# Side-chain chemistry in a minibinder for a Clostridium acetyltransferase domain protein

How can a small protein grip a surface where charged side chains lie among nonpolar ones? Covering nonpolar groups is generally favorable, but covering a charge strips away water that the binder must somehow replace. A site on a Clostridium acetyltransferase domain protein poses this problem for a 91-residue minibinder.

Target: MIKSYLELSCDEKDKLLVFLNRNNQNVALSEMRKMFENKVYGNGDGILVFKDDNRVICVGRVVLKEIPLTGIAYIHFLDILESLPNKKEVIKEMINECYKKAEKYNANKILLGFRKKETTEMLHKIGFDADYAAKIMILKDRTKKEKVLNIEEINKENKLEYMRLYNESFNNMPHGASLDEEEAEEYLNENNTGNKYFIVSNSKENIGVLNTTIKGKRGTFDIGLSSKFRGKGYGKRLLETAIDFLECKDIENVYLIVIETNKIAYKMYKKRGFMEDRVLSYWISLK

Starting binder: SRNPFFSKLFRYYLEFSERNHRRRNPYYLFNDIEDFFEELFDDPEFLRELGLEDEGDKRDLRELFRRLFDEGDDPLDILSRLAEFLEERRR

Predicted structure:
Amino acid sequence: MIKSYLELSCDEKDKLLVFLNRNNQNVALSEMRKMFENKVYGNGDGILVFKDDNRVICVGRVVLKEIPLTGIAYIHFLDILESLPNKKEVIKEMINECYKKAEKYNANKILLGFRKKETTEMLHKIGFDADYAAKIMILKDRTKKEKVLNIEEINKENKLEYMRLYNESFNNMPHGASLDEEEAEEYLNENNTGNKYFIVSNSKENIGVLNTTIKGKRGTFDIGLSSKFRGKGYGKRLLETAIDFLECKDIENVYLIVIETNKIAYKMYKKRGFMEDRVLSYWISLK
Amino acid sequence: SRNPFFSKLFRYYLEFSERNHRRRNPYYLFNDIEDFFEELFDDPEFLRELGLEDEGDKRDLRELFRRLFDEGDDPLDILSRLAEFLEERRR
Repeated sequence: MIKSYLELSCDEKDKLLVFLNRNNQNVALSEMRKMFENKVYGNGDGILVFKDDNRVICVGRVVLKEIPLTGIAYIHFLDILESLPNKKEVIKEMINECYKKAEKYNANKILLGFRKKETTEMLHKIGFDADYAAKIMILKDRTKKEKVLNIEEINKENKLEYMRLYNESFNNMPHGASLDEEEAEEYLNENNTGNKYFIVSNSKENIGVLNTTIKGKRGTFDIGLSSKFRGKGYGKRLLETAIDFLECKDIENVYLIVIETNKIAYKMYKKRGFMEDRVLSYWISLK
Repeated sequence: SRNPFFSKLFRYYLEFSERNHRRRNPYYLFNDIEDFFEELFDDPEFLRELGLEDEGDKRDLRELFRRLFDEGDDPLDILSRLAEFLEERRR
């Protein structure tokens, strides 16, 4: 029987806590609440709990936060007891219930993520195919190739414009994300995180966003163009703008993450001098 | 009684996960334990809180994480086993 975390009784939440602690982790009840009762999972409504014989045997996690603006539900791969005689059937039933939850929230894309390639093979055997990967690429050719664009860091006066450009830029991306006003305010108040958030403009108008992350000697970025400016050659310039910003820092590696089905972006990165380094995660498109 | 290193690691992980859901696109990653681990090693104050100032200890913990990550990706299990390593080195 599968229930939402919001539908669990106090006794059932205690059984969920026993499940989380099955390898002697000693997670406290308040910590479990923090893990699950947040807006990412719809305050727990995206946490699905499979109970059998008065114990929890599987937990599914549906990201509900992104559905209103992007239409995308992300399902993180399941947390399941290793020694179940019917493990594949439990996995199949939980995936189907995660799918139903996402549809209840009007998702029009439903994406199941996991880390290991052998999980793809198992999922094929139980009827889930249409897989793809998210890949890390590392910049190998640092020779400047394009004229950069103007950047302006997020501030109190441009916060709402940044938020609109963020959402316009990532709304229909394969792995899109959304930003609300509270989150944009938090970007303004960040300290010592290595993250920077920019509006990108040409000589006339704002055209997209650039986000950068520096951790130690590694730098990465996310770039997005407003739909009005796609297909006009700005992608190469935005990419160069990201590289130029990071090359001015004390870093050794510039990398990015690309969804392999985004063939246009992949080709642009490869042509600019990025090379595949590894698979970051595997995904199945359920809808 | 709970392992005090697990308490520190898990608190830091929960704070990281809350920030990461807002600042990075975790949807390229289905969990954020790998990103958490890299951020841990870029935080010298937290490393001092764990007692990890020796480069040999840092190297050993990083090697342990790589092995645990290759075996599975359950964040609670990985954090628990990292905490056991830290406790054993402090005895």

Structures and outcomes here are all computed, with each effect inferred from a predicted interface rather than measured. Every trial alters the reference, the best design so far. Substitutions always refer to the binder.

## Trial 1: F10H

Problem: What does F10H do in the binder's first helix?

Solution: It is predicted to impair binding greatly. Phe10 lies against target Val27, Glu31 and Met35. Histidine hydrogen-bonds to Glu31 but loses Met35, and the neighboring salt bridge from binder Arg2 to Glu31 disappears. The new bond probably cannot repay the cost of burying a polar ring.

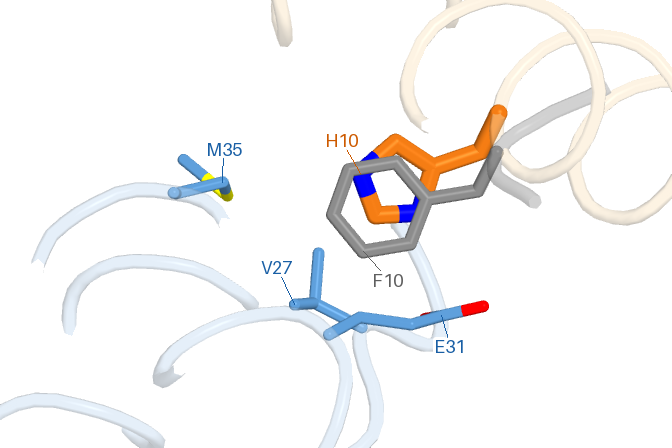
F10H beside target Val27, Glu31 and Met35, with the old side chain gray, the new one orange and the target blue. Dashes in these pictures mark polar contacts in a single prediction; the text follows the consensus of the predictions, so the two can differ.

## Trial 2: R2Q/L14A/G72Y

Problem: How does R2Q/L14A/G72Y change the first helix and two loop positions?

Solution: The result is a predicted loss. Gln2 hydrogen-bonds to target Asn26 but lacks arginine's salt bridge to Glu31. Ala14 gives up leucine's contact with Glu31, while Tyr72, like glycine, only grazes target Arg115 and Lys116. Their separate effects cannot be resolved here.

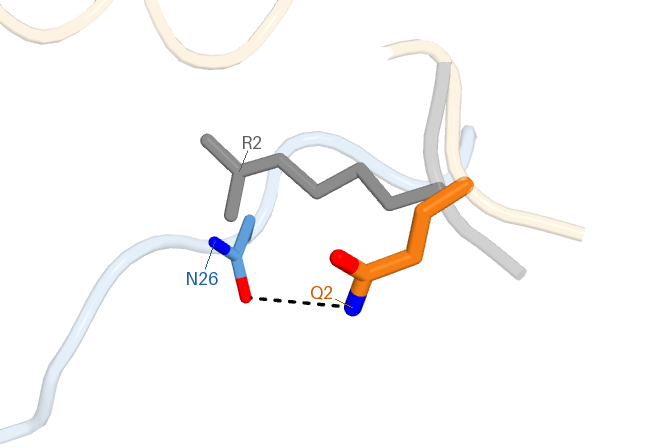
R2Q near target Asn26, with the old binder overlaid on the new pose.

## Trial 3: F10L

Problem: Does F10L, trading a ring for a branched chain, help?

Solution: Binding is predicted to improve, and this design becomes the reference. Leu10 keeps target Val27 and Glu31 and lets go of Met35. Histidine also loses Met35, so the difference probably lies in leucine's nonpolar character and fit.

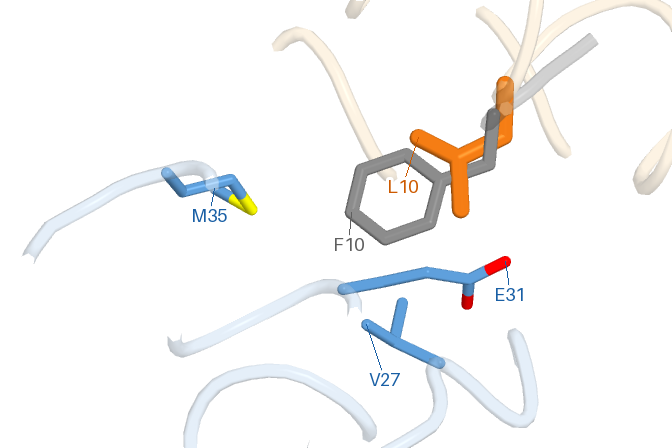
F10L with target Val27, Glu31 and Met35.

## Trial 4: F6Y

Problem: What follows when F6Y adds a hydroxyl in the first helix?

Solution: A loss is predicted. Phe6 touches target Gln25 and Val27, whereas Tyr6 holds only Gln25. Binder Leu10 also loses Val27, suggesting that the hydroxyl disturbs a shared nonpolar patch.

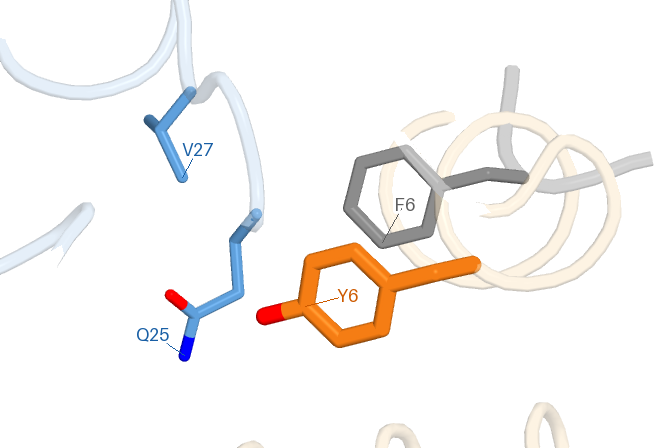
F6Y with target Gln25 and Val27.

## Trial 5: G72Y

Problem: How does the loop substitution G72Y fare alone?

Solution: It is predicted to impair binding. Glycine skims target Lys116, and tyrosine merely skims Arg115. Nearby, binder Asp74 loses its salt bridge to target Arg22. The loop may need glycine's backbone freedom.

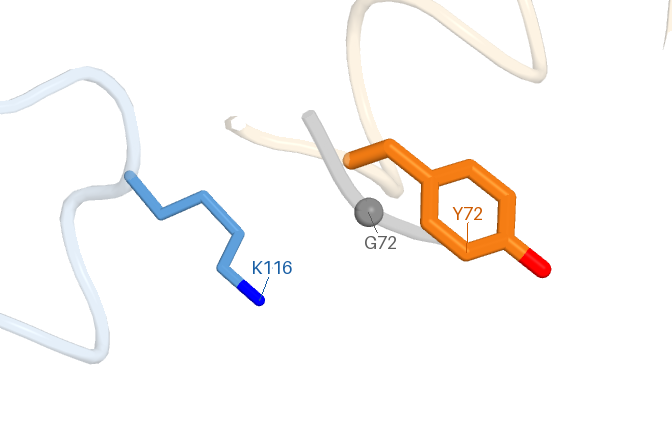
G72Y near target Lys116.

## Trial 6: L29F

Problem: Does L29F, in the loop after the first helix, matter?

Solution: Predicted binding is essentially unchanged, so the reference stays. Leu29 only brushes target Trp283, and Phe29 finds no consistent partner for its larger surface.

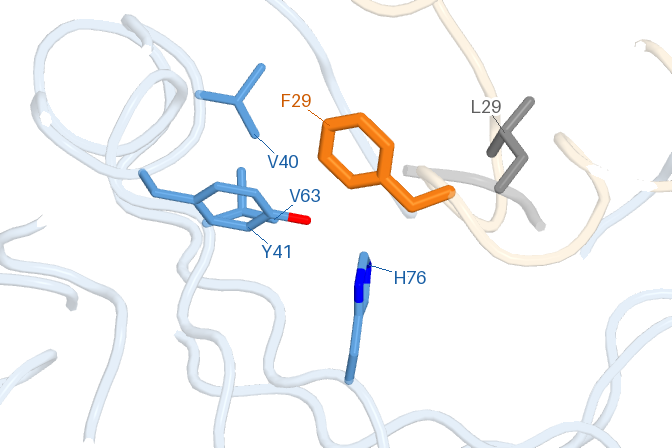
L29F amid target Val40, Tyr41, Val63 and His76, with the old binder overlaid.

## Trial 7: F69S

Problem: What is the effect of F69S in the fourth helix?

Solution: The model predicts a loss. Phe69 rests against target Arg115, while serine makes no lasting contact. An aromatic face suits arginine's long, flat-tipped side chain, which serine is probably too small to cover.

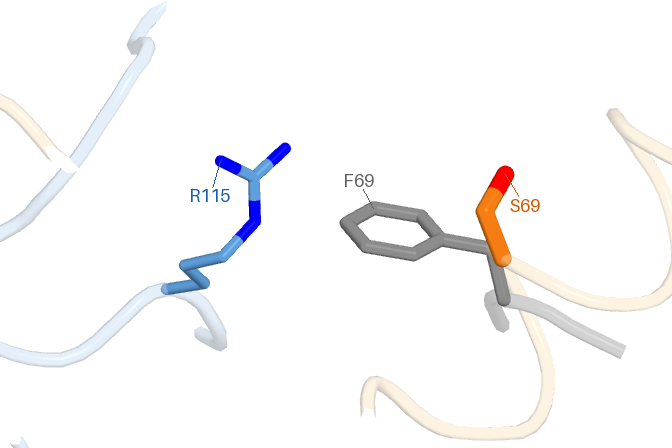
F69S beside target Arg115.

## Trial 8: D74H

Problem: What happens when D74H removes a negative charge from a loop?

Solution: Little changes in predicted binding, and the reference stands. Asp74 forms a salt bridge with target Arg22 but sits near the like-charged Asp79. His74 contacts Asp79 and forfeits the bridge, so lost attraction and relieved repulsion may cancel.

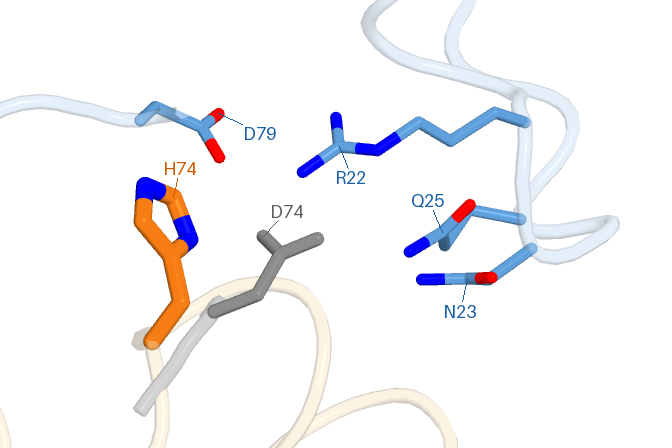
D74H among target Arg22, Asn23, Gln25 and Asp79.

## Trial 9: R22K/R24E/F30L

Problem: How does R22K/R24E/F30L fare at the first helix's end and in the following loop?

Solution: Together they are predicted to impair binding. Lys22 preserves the salt bridge to target Glu186. Leu30 touches target His76, Gly113, Phe114, Arg115 and Trp283, where phenylalanine meets Arg115 and Ser281. Glu24 abandons arginine's salt bridge to target Asp222, hydrogen bond to the His175 backbone and contact with Phe170. That charge reversal is a plausible cause, but it is not tested alone.

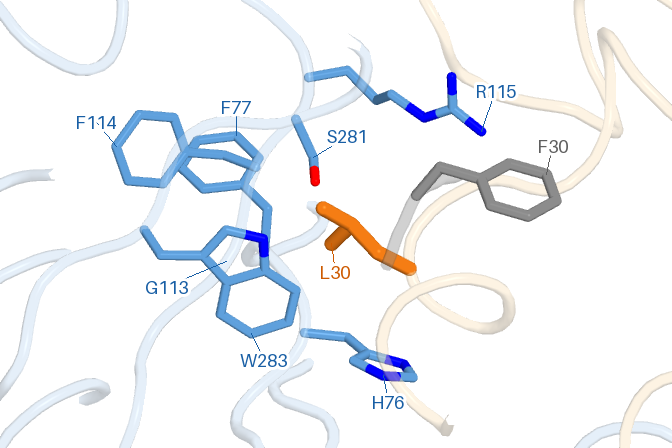
F30L among target His76, Phe114, Arg115 and Trp283, with the old binder overlaid.

## Trial 10: L14E

Problem: What does L14E do by adding a charge to the first helix?

Solution: It brings a large predicted loss. Leu14 lies against target Glu31 and Lys34. Glutamate forms a salt bridge with Lys34 but loses Glu31. Dehydrating a carboxylate near another acid probably costs more than the bridge returns.

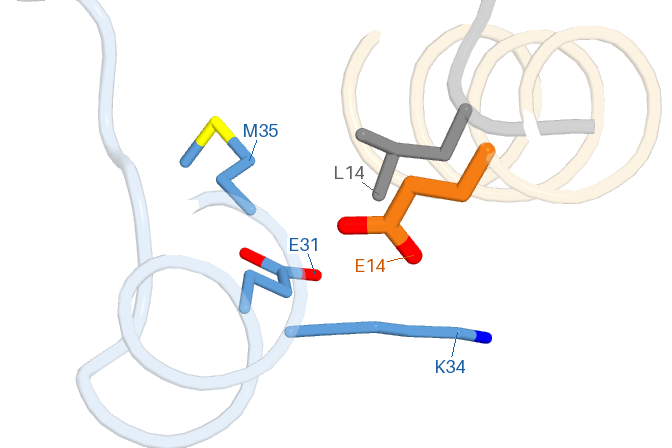
L14E with target Glu31, Lys34 and Met35.

## Trial 11: L14V

Problem: How does the smaller, nonpolar L14V compare with the reference?

Solution: Binding is predicted to suffer, though less than with glutamate. Val14 retains target Lys34 but not Glu31. Alanine and glutamate also lose Glu31, suggesting that leucine's nonpolar reach matters. Valine is also less suited to a helix.

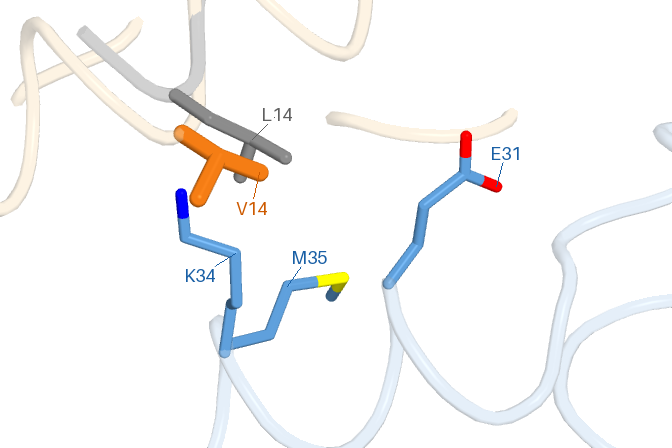
L14V with target Glu31, Lys34 and Met35.

## Trial 12: D42N

Problem: Does neutralizing the second helix's Asp42 with D42N make a difference?

Solution: The prediction is about level, leaving the reference in place. Asp42 touches target Lys215 and Gly216 without forming a salt bridge, and Asn42 keeps Gly216. The charge appears dispensable.

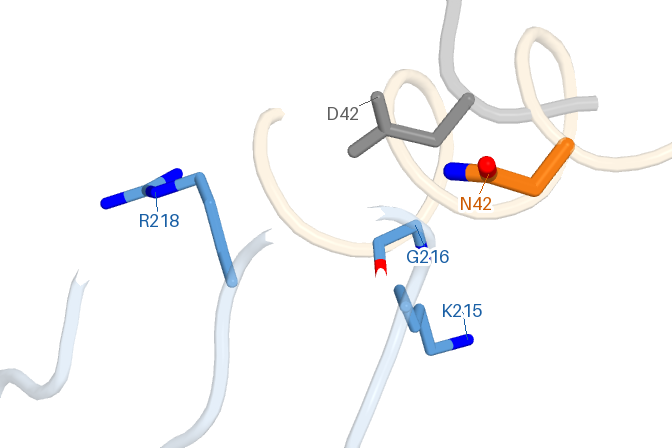
D42N near target Lys215, Gly216 and Arg218.

## Trial 13: F16Y/H21I/N25F

Problem: What comes of F16Y/H21I/N25F in the first helix and the following loop?

Solution: A predicted gain makes this the new reference. His21 touches target Val40, and isoleucine extends that contact to Asn38 and Lys39. Phe25 reaches target Ala177, where asparagine has no stable partner. Tyr16 loses phenylalanine's faint contact with target Lys215. Added nonpolar coverage may explain the gain, though no single substitution can be credited.

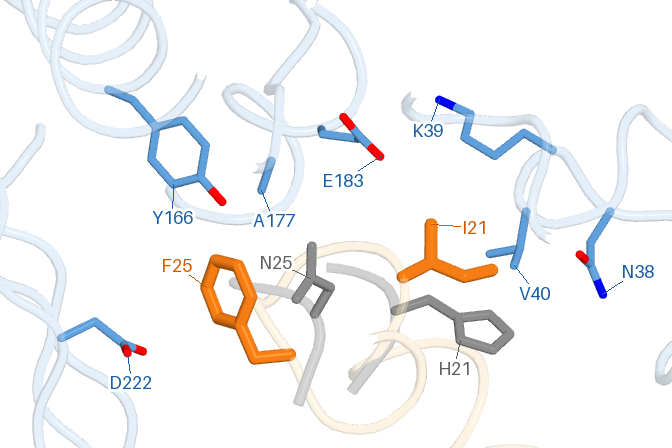
H21I and N25F with target residues including Asn38, Lys39, Val40 and Ala177.

## Trial 14: S7N/R22G/Y27E

Problem: How does S7N/R22G/Y27E affect the same helix and loop?

Solution: The combination is predicted to impair binding, and the pose shifts. Position 7 has no steady target contact either way. Gly22 loses the salt bridge to target Glu186. Tyr27 touches target Val40 and hydrogen-bonds through its backbone to His76, whereas Glu27 meets His175 and Ile259. Losing either anchor could contribute, but the causes are entangled.

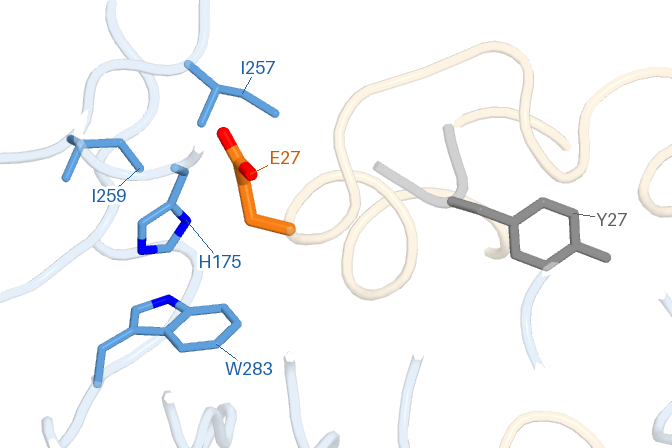
Y27E near target His175, Ile257, Ile259 and Trp283, with the old binder overlaid.

## What the predictions favor

The best design carries F10L/F16Y/H21I/N25F. It shows a large predicted gain over the start and a confidently modelled interface.

Final binder: SRNPFFSKLLRYYLEYSERNIRRRFPYYLFNDIEDFFEELFDDPEFLRELGLEDEGDKRDLRELFRRLFDEGDDPLDILSRLAEFLEERRR

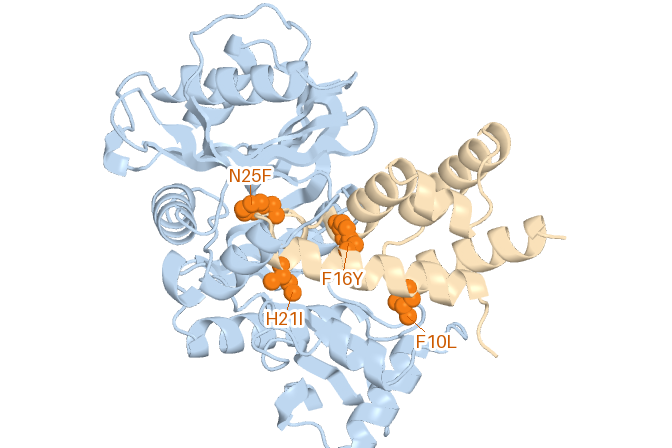
The final complex, with the target pale blue, the binder pale orange and the substituted side chains as orange spheres.

The predictions favor a nonpolar helix face over target Val27, Glu31 and Lys34, with phenylalanine at binder position 6 and leucine at 10 and 14. They also favor keeping Phe69 against target Arg115 and glycine at binder position 72. Binder Ile21 near target Val40 and Phe25 near Ala177 are supported only jointly, along with Tyr16.

In the final model, binder Tyr27 through Phe30 supply packing and backbone hydrogen bonds, with Phe30 reaching target His76, Phe114 and Trp283. Binder Arg2 and Arg22 pair with target Glu31 and Glu186, while second-helix acids meet target Arg115, Lys215, Arg218 and Arg278. None of these contacts is tested alone. Binder positions 29, 42 and 74 tolerate the substitutions tried.

The predictions argue against polar groups at binder positions 6, 10 and 14, even when they add a hydrogen bond or salt bridge. They also discourage shrinking Leu14 or Phe69 and placing a bulky residue at position 72.